# Side-chain choices for a nanobody against a CENP-V/GFA domain

The target is a CENP-V/GFA domain-containing protein from Pleosporales: MAEGRCNCGGIKVSIPALPEKTMICYCSNCRRAGSTIGSLIYLLDKSEVNIKDPNGNLKSYKDSDTKSGKPITRQFCGNCGCPIATLISDDSPIVVLKSGLFEHIPAPADKSFAEEEPSWIKILEPGEKRM

The binder is a nanobody, numbered sequentially along its chain, and starts as: EVQLVESGGGLVQAGGSLRLSCAASGSTVSLYIVGWYRQAPGKQRVVVASIYPNDDIDYSNSVKGRFTISRDNAKNTVYLQMNSLKPEDTAVYYCWLLATMNRRYWGQGTQVTVSS

Structure prediction before any mutation:
Amino acid sequence: MAEGRCNCGGIKVSIPALPEKTMICYCSNCRRAGSTIGSLIYLLDKSEVNIKDPNGNLKSYKDSDTKSGKPITRQFCGNCGCPIATLISDDSPIVVLKSGLFEHIPAPADKSFAEEEPSWIKILEPGEKRM
Amino acid sequence: EVQLVESGGGLVQAGGSLRLSCAASGSTVSLYIVGWYRQAPGKQRVVVASIYPNDDIDYSNSVKGRFTISRDNAKNTVYLQMNSLKPEDTAVYYCWLLATMNRRYWGQGTQVTVSS
Repeated sequence: MAEGRCNCGGIKVSIPALPEKTMICYCSNCRRAGSTIGSLIYLLDKSEVNIKDPNGNLKSYKDSDTKSGKPITRQFCGNCGCPIATLISDDSPIVVLKSGLFEHIPAPADKSFAEEEPSWIKILEPGEKRM
Repeated sequence: EVQLVESGGGLVQAGGSLRLSCAASGSTVSLYIVGWYRQAPGKQRVVVASIYPNDDIDYSNSVKGRFTISRDNAKNTVYLQMNSLKPEDTAVYYCWLLATMNRRYWGQGTQVTVSS
């Protein structure tokens, strides 16, 4: 079992196990939502993600700023502003969970919107070492 | 077990068109992130196109405006319409599906060869 939390601790998230790798999304909405170059994420089954929110801090934003025009739901802590999850579609079993909620973050093995990656960033390939 | 079977590759002259198909079983293409990779001889695999459950689509800059990804949910099939083909599009094309736990599946690939 792996557990994570928002900044204030009012929202706690548990999953059966961490994935062995993350994915990084470079789209502009991921950049704005986390105020960084993108978002490191897990793709998890909604049924396996347990969100504990005893104080009702979890808020949702229906984000229609998508290329298709079909909205996604961005979940965040209303007390501390911390992004929690994204629901891409009501029909999909996927929840996009923000890896930064957890203490240990595995390297990304996949990229979304890779053409938006800043030119000054390099993600090391497996087995590649910093010198 | 997720299986992906690509078809529609072949030899075509520059400026021509091909349509690739990817028939899926063991998973549903409308519920997951799906797309296409290609791998040219001696090079790394690169993402060509992705389609998301909310119908968002992302293309690499090298194919934008020439290639179109789509899916037919009733047939559980993903397509790649490739127009205005160039010799640099020569590669093995792989369909992929990105499932939960960040697990990626892909098929055996289909060869596309564009002659000058």

The nanobody's CDR1 lies against target residues D91 to I94. CDR2 reaches from the target's K67–K70 loop past I88 to S112 and F113, while framework residue N61 meets target E115. CDR3 runs along the target's I41–D45 strand and also touches M23 and D110.

All structures and binding outcomes here are computed predictions, with no affinity measurements behind them. Every substitution is in the binder, and each variant is built on the current lead, initially the starting design.

## D56→T, D58→E, L98→P and T100→L

Is this variant predicted to bind more tightly than the starting design? No, far less tightly.

In CDR2, D56 hydrogen-bonds to target K67 and S68, bonds that threonine loses, while E58 adds one to target S112. In CDR3, P98 gives up leucine's packing on target M23 and L43, and L100 only grazes target L44 and D45. Weakened contacts in both loops probably outweigh the new bond.

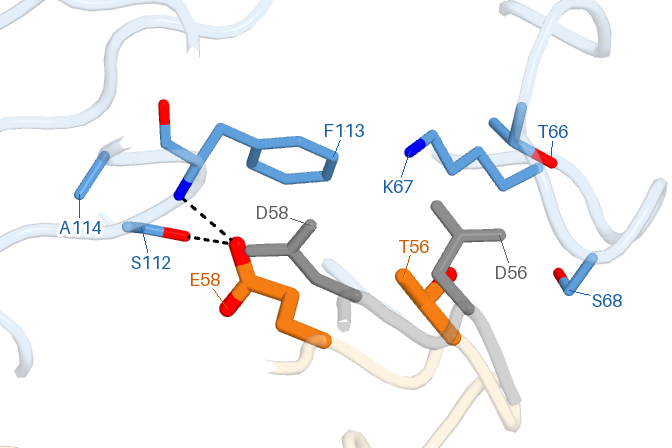
D58→E and D56→T near target K67, S68, S112 and F113, with old side chains gray, new ones orange and target residues blue. The close-ups each come from a single predicted structure, whose polar contacts are dashed; the discussion ignores those that don't recur across predictions.

## I33→K, N54→R and D56→S

True or false: these substitutions would favor binding in the model. False; they strongly disfavor it.

K33 in CDR1 gains a salt bridge to target D110, but the pose shifts. R54 lacks asparagine's hydrogen bonds to target S68 and K70, and S56 contacts target F113 instead of that loop. Losing hold of the loop may cost more than the salt bridge returns.

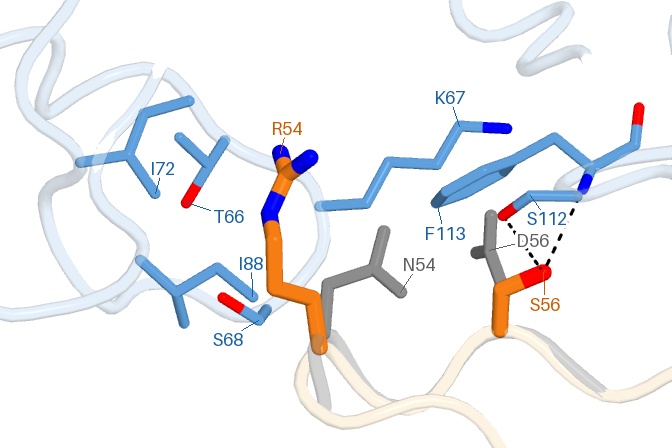
N54→R and D56→S near target K67, S68, I88 and F113, with the old binder overlaid on the new pose.

## L98→F

What would you expect from this CDR3 substitution? Expect stronger predicted binding.

Phenylalanine keeps leucine's packing on target M23 and L43 and also reaches target D110. Binder I33 and W96 now pack on M23 too, although CDR1 loses some contacts around target D91–P93. The larger ring plausibly fills out this mostly nonpolar patch. This variant becomes the current lead.

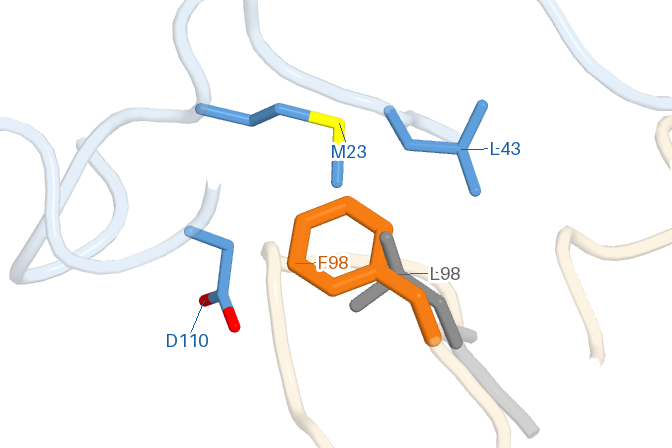
L98→F beside target M23, L43 and D110.

## D55→T, D56→S, A99→H and N102→S

Is this variant's predicted binding stronger or weaker? Much weaker.

N102 in CDR3 hydrogen-bonds to the backbone of target K21, I41 and L43, whereas the shorter serine makes no lasting contact. T55 loses the salt bridge to target K70, and S56 holds only target S68. H99, like alanine, merely brushes target L43. The pose shifts, possibly because polar anchors go from both loops at once.

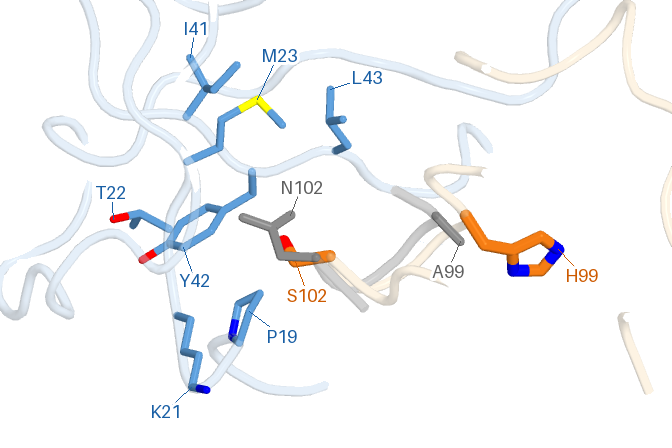
N102→S and A99→H near target K21, I41, Y42 and L43.

## Y32→F, I57→M and F98→M

Does this variant bind more tightly than the current lead in the model? No, less tightly.

F32 keeps tyrosine's contact with target I94 but loses target L43, and position 57 stays at the interface's edge. M98 touches the same target residues as phenylalanine. A flexible chain may fill that space less well than a ring, but the contacts do not settle the cause.

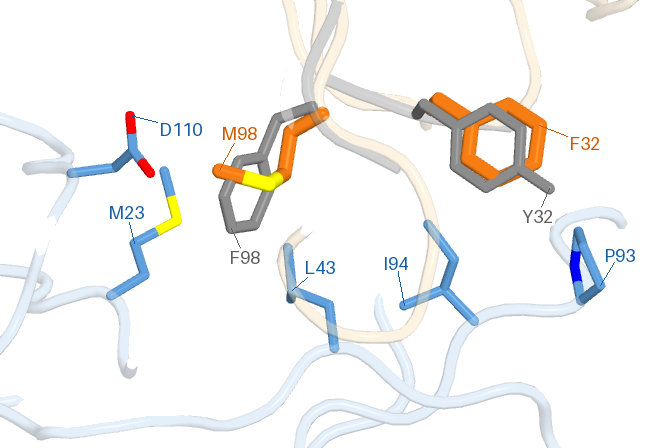
F98→M and Y32→F near target M23, L43, I94 and D110.

## V29→I, L31→F and Y32→G

True or false: these CDR1 substitutions would improve predicted binding. True.

Position 29 stays clear of the target, and F31 packs on target P93 as leucine did. Glycine gives up tyrosine's packing on target L43 and I94, while binder P53 gains contact with I94. Removing the ring may let CDR2 settle differently, though no substitution can be credited alone. All three enter the current lead.

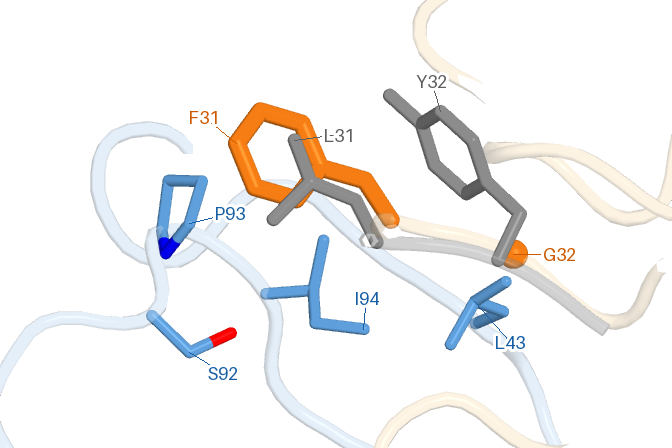
L31→F and Y32→G near target L43, P93 and I94.

## Y52→A, D55→H, D58→L and A99→H

What should the model give for this combination? Expect much weaker binding.

Y52 packs on target S112 and F113 and hydrogen-bonds to the F113 backbone; alanine does none of this. H55 and L58 still pack on the target but lose the aspartates' salt bridges to target K70 and K67, respectively. H99 adds little, and the pose shifts. CDR2 probably misses both its ring and its negative charges.

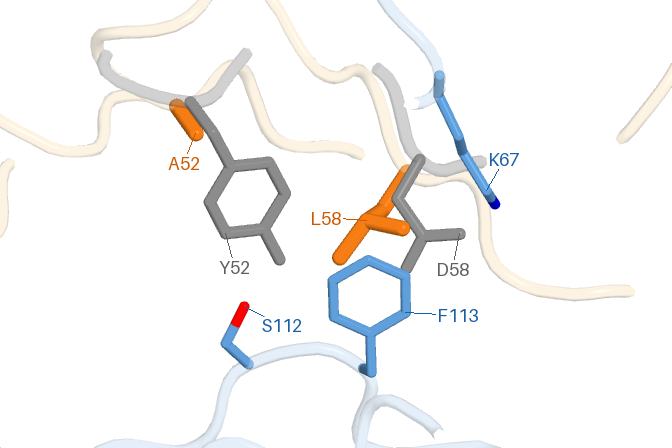
D58→L and Y52→A near target K67, S112 and F113.

## F31→L, D58→E and F98→L

Which word fits the predicted binding, stronger or weaker? Neither; it is about equal.

L31 adds target I94 to its contact with P93. E58 trades a salt bridge with target K67 for a hydrogen bond to the target's F113 backbone. L98 keeps target M23 but loses L43 and D110. Gains and losses may cancel, and the current lead stays.

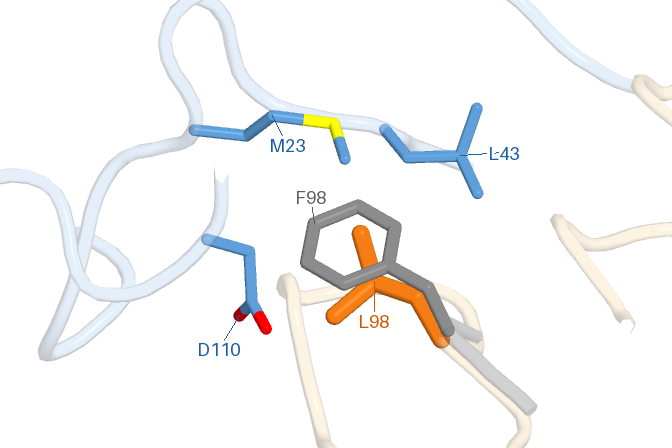
F98→L beside target M23, L43 and D110.

## I29→V, F31→L, G32→Y and A99→S

Is this variant predicted to bind more tightly than the current lead? No, far less tightly.

CDR1 returns to its starting sequence. V29 makes no contact, L31 regains target D91 and S92, and Y32 packs on target P93 and I94. S99 only skims I94. The pose shifts, and binder I33 leaves target M23. Extra CDR1 contacts may come at the expense of fit elsewhere, although serine could also contribute to the loss.

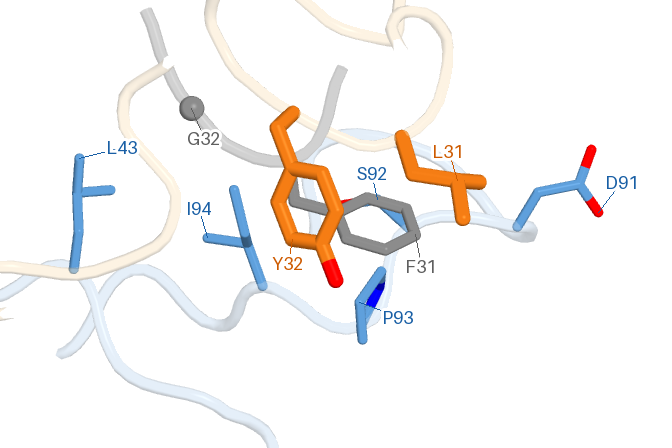
F31→L and G32→Y near target D91, S92, P93 and I94.

## F31→D, G32→Y, D58→E and F98→L

True or false: these substitutions would favor binding in the model. False; they disfavor it.

D31 keeps target P93 and adds a backbone hydrogen bond to target S92. Y32 packs on target I94, which binder P53 loses. E58 again trades target K67 for backbone bonding, and L98 retains phenylalanine's partners. The roughly neutral F31→L, D58→E, F98→L variant differs only at 31 and 32, pointing to the aspartate, the tyrosine or both.

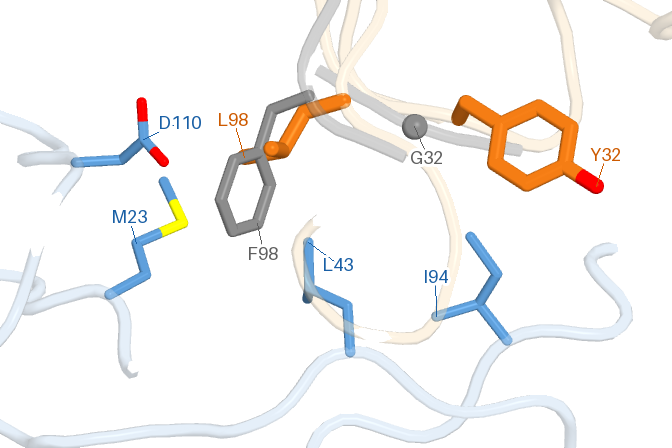
F98→L and G32→Y near target M23, L43, I94 and D110.

## D58→E

What would you expect from this substitution alone? Expect roughly unchanged predicted binding.

The longer acid still packs on target F113 and exchanges the salt bridge with target K67 for a hydrogen bond to the F113 backbone. The two arrangements appear about equally useful, and the current lead keeps aspartate.

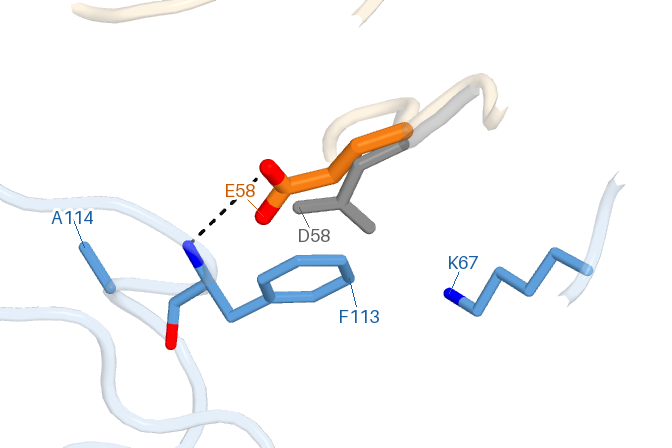
D58→E beside target K67, F113 and A114.

## S30→G, F31→L, D58→E and R104→S

Is the modelled binding stronger or weaker? Stronger.

R104 in CDR3 forms a salt bridge with target D110 but sits near the like charge of target K21. Neutral serine hydrogen-bonds to both. Position 30 makes no contact, L31 keeps target P93, and E58 repeats the exchange that was neutral alone. Relief of charge repulsion is a plausible explanation, though R104→S is not isolated. All four substitutions join the current lead.

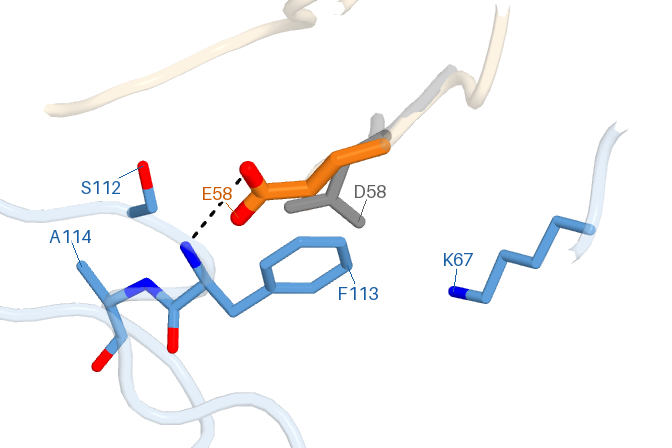
D58→E near target K67, S112 and F113.

## F98→L

Does this variant bind more tightly than the current lead in the model? No, less tightly.

Leucine keeps target M23 but loses L43 and D110. Together with the earlier gain from L98→F alone, this suggests that the ring fits better here. The same reversal was tolerated alongside F31→L and D58→E in the previous lead, so its cost seems to depend on context.

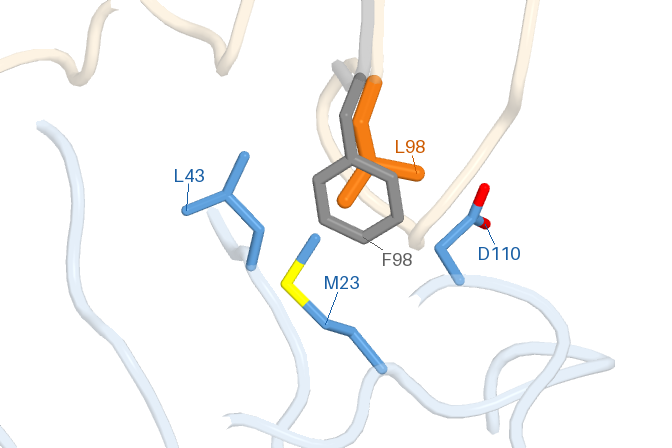
F98→L against target M23, L43 and D110.

## I33→N, D56→S, E58→D and Y59→V

True or false: this combination would improve predicted binding. False; it weakens it.

Polar N33 loses isoleucine's packing on target M23, and S56 keeps a hydrogen bond to target S68 but releases K67. D58 preserves the contacts with target F113, while position 59 stays off the interface. Positions 33 and 56 are the likeliest causes.

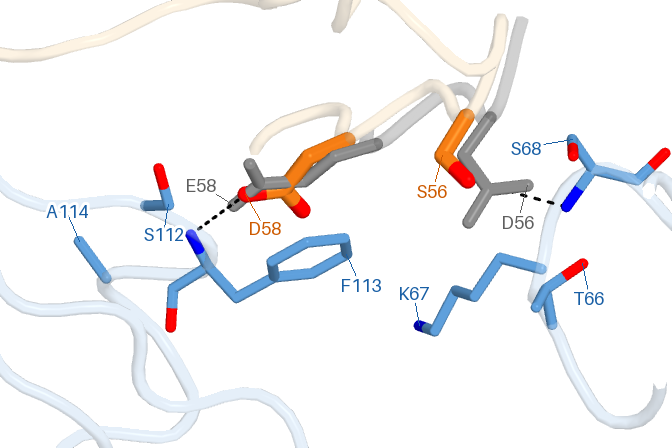
D56→S and E58→D near target K67, S68 and F113.

## I33→M, P53→L, E58→M and W96→E

What would you expect the model to make of these substitutions? Expect much weaker binding.

W96 in CDR3 packs on target M23 and D110; glutamate loses that packing and puts a negative charge beside D110. M58 cannot form glutamate's hydrogen bond to target F113. L53 keeps target I88 but trades I94 for L43, and M33 retains M23. Charge repulsion and lost aromatic packing probably contribute.

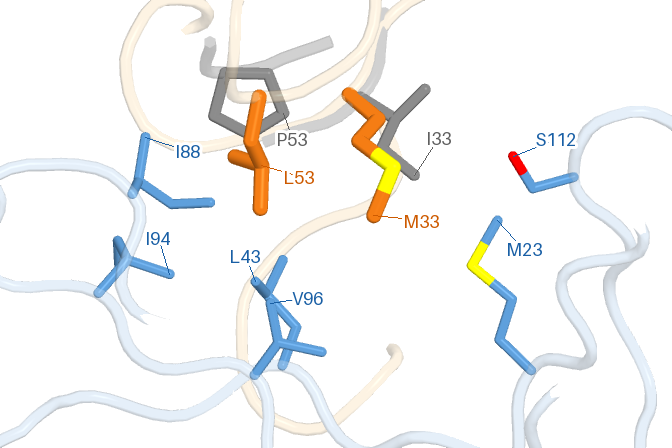
P53→L and I33→M near target M23, L43, I88 and I94.

## N54→W, D56→S, E58→D and T100→E

Is this variant's predicted binding stronger or weaker? Far weaker.

W54 keeps its backbone hydrogen bond to target S68 but packs on target I88 and V96 instead of I72. S56 loses its bonds to the target loop, D58 leaves target F113, and E100 loses threonine's packing on target L44. The bulky tryptophan may disturb its CDR2 neighbors, but its effect cannot be separated from the rest.

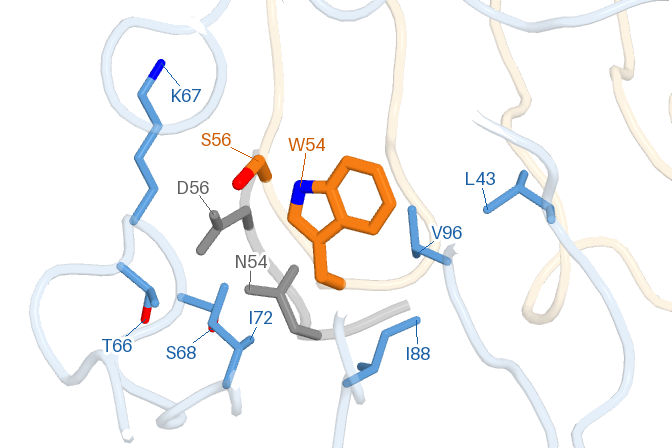
N54→W and D56→S near target K67, S68, I72, I88 and V96.

## The best design and what the target wants

The best design overall carries V29→I, S30→G, Y32→G, D58→E, L98→F and R104→S, with position 31 back at leucine. It is predicted to bind far better than the start, with a confidently modelled interface.

Its sequence is: EVQLVESGGGLVQAGGSLRLSCAASGSTIGLGIVGWYRQAPGKQRVVVASIYPNDDIEYSNSVKGRFTISRDNAKNTVYLQMNSLKPEDTAVYYCWLFATMNRSYWGQGTQVTVSS

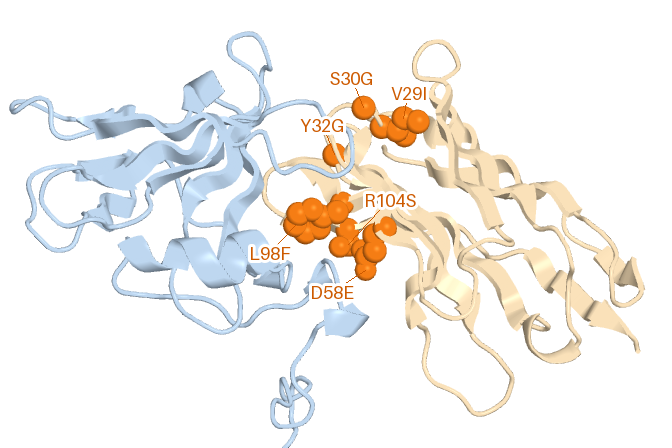
The final complex, with the target pale blue, the binder pale orange and side chains that differ from the start as orange spheres.

The predictions favor nonpolar packing around target M23 and L43, supplied by binder I33 and the rings of W96 and F98. Phenylalanine at 98 has the most direct support, because it is tested alone in both directions. Nearby, the M101 backbone and N102 hydrogen-bond to the target's backbone, and a small, neutral hydroxyl at 104 suits the gap between target K21 and D110.

In CDR2, the predictions favor aromatic Y52 against target S112 and F113, compact P53 on I88 and I94, and polar N54 with acidic D55 and D56 along the K67–K70 loop. Either acid serves at 58, and framework residues S60 and N61 hydrogen-bond to target E115. In CDR1, leucine or phenylalanine at 31 covers target P93, with glycine favored at 32.

The predictions argue against shortening D56 or N102, removing the CDR2 acids, stripping the rings from 52 or 96, and placing a negative charge beside target D110. Every variant that replaces A99 also fares badly, although that residue hardly touches the target. These warnings come from combined substitutions, so each is less certain than the preference for F98.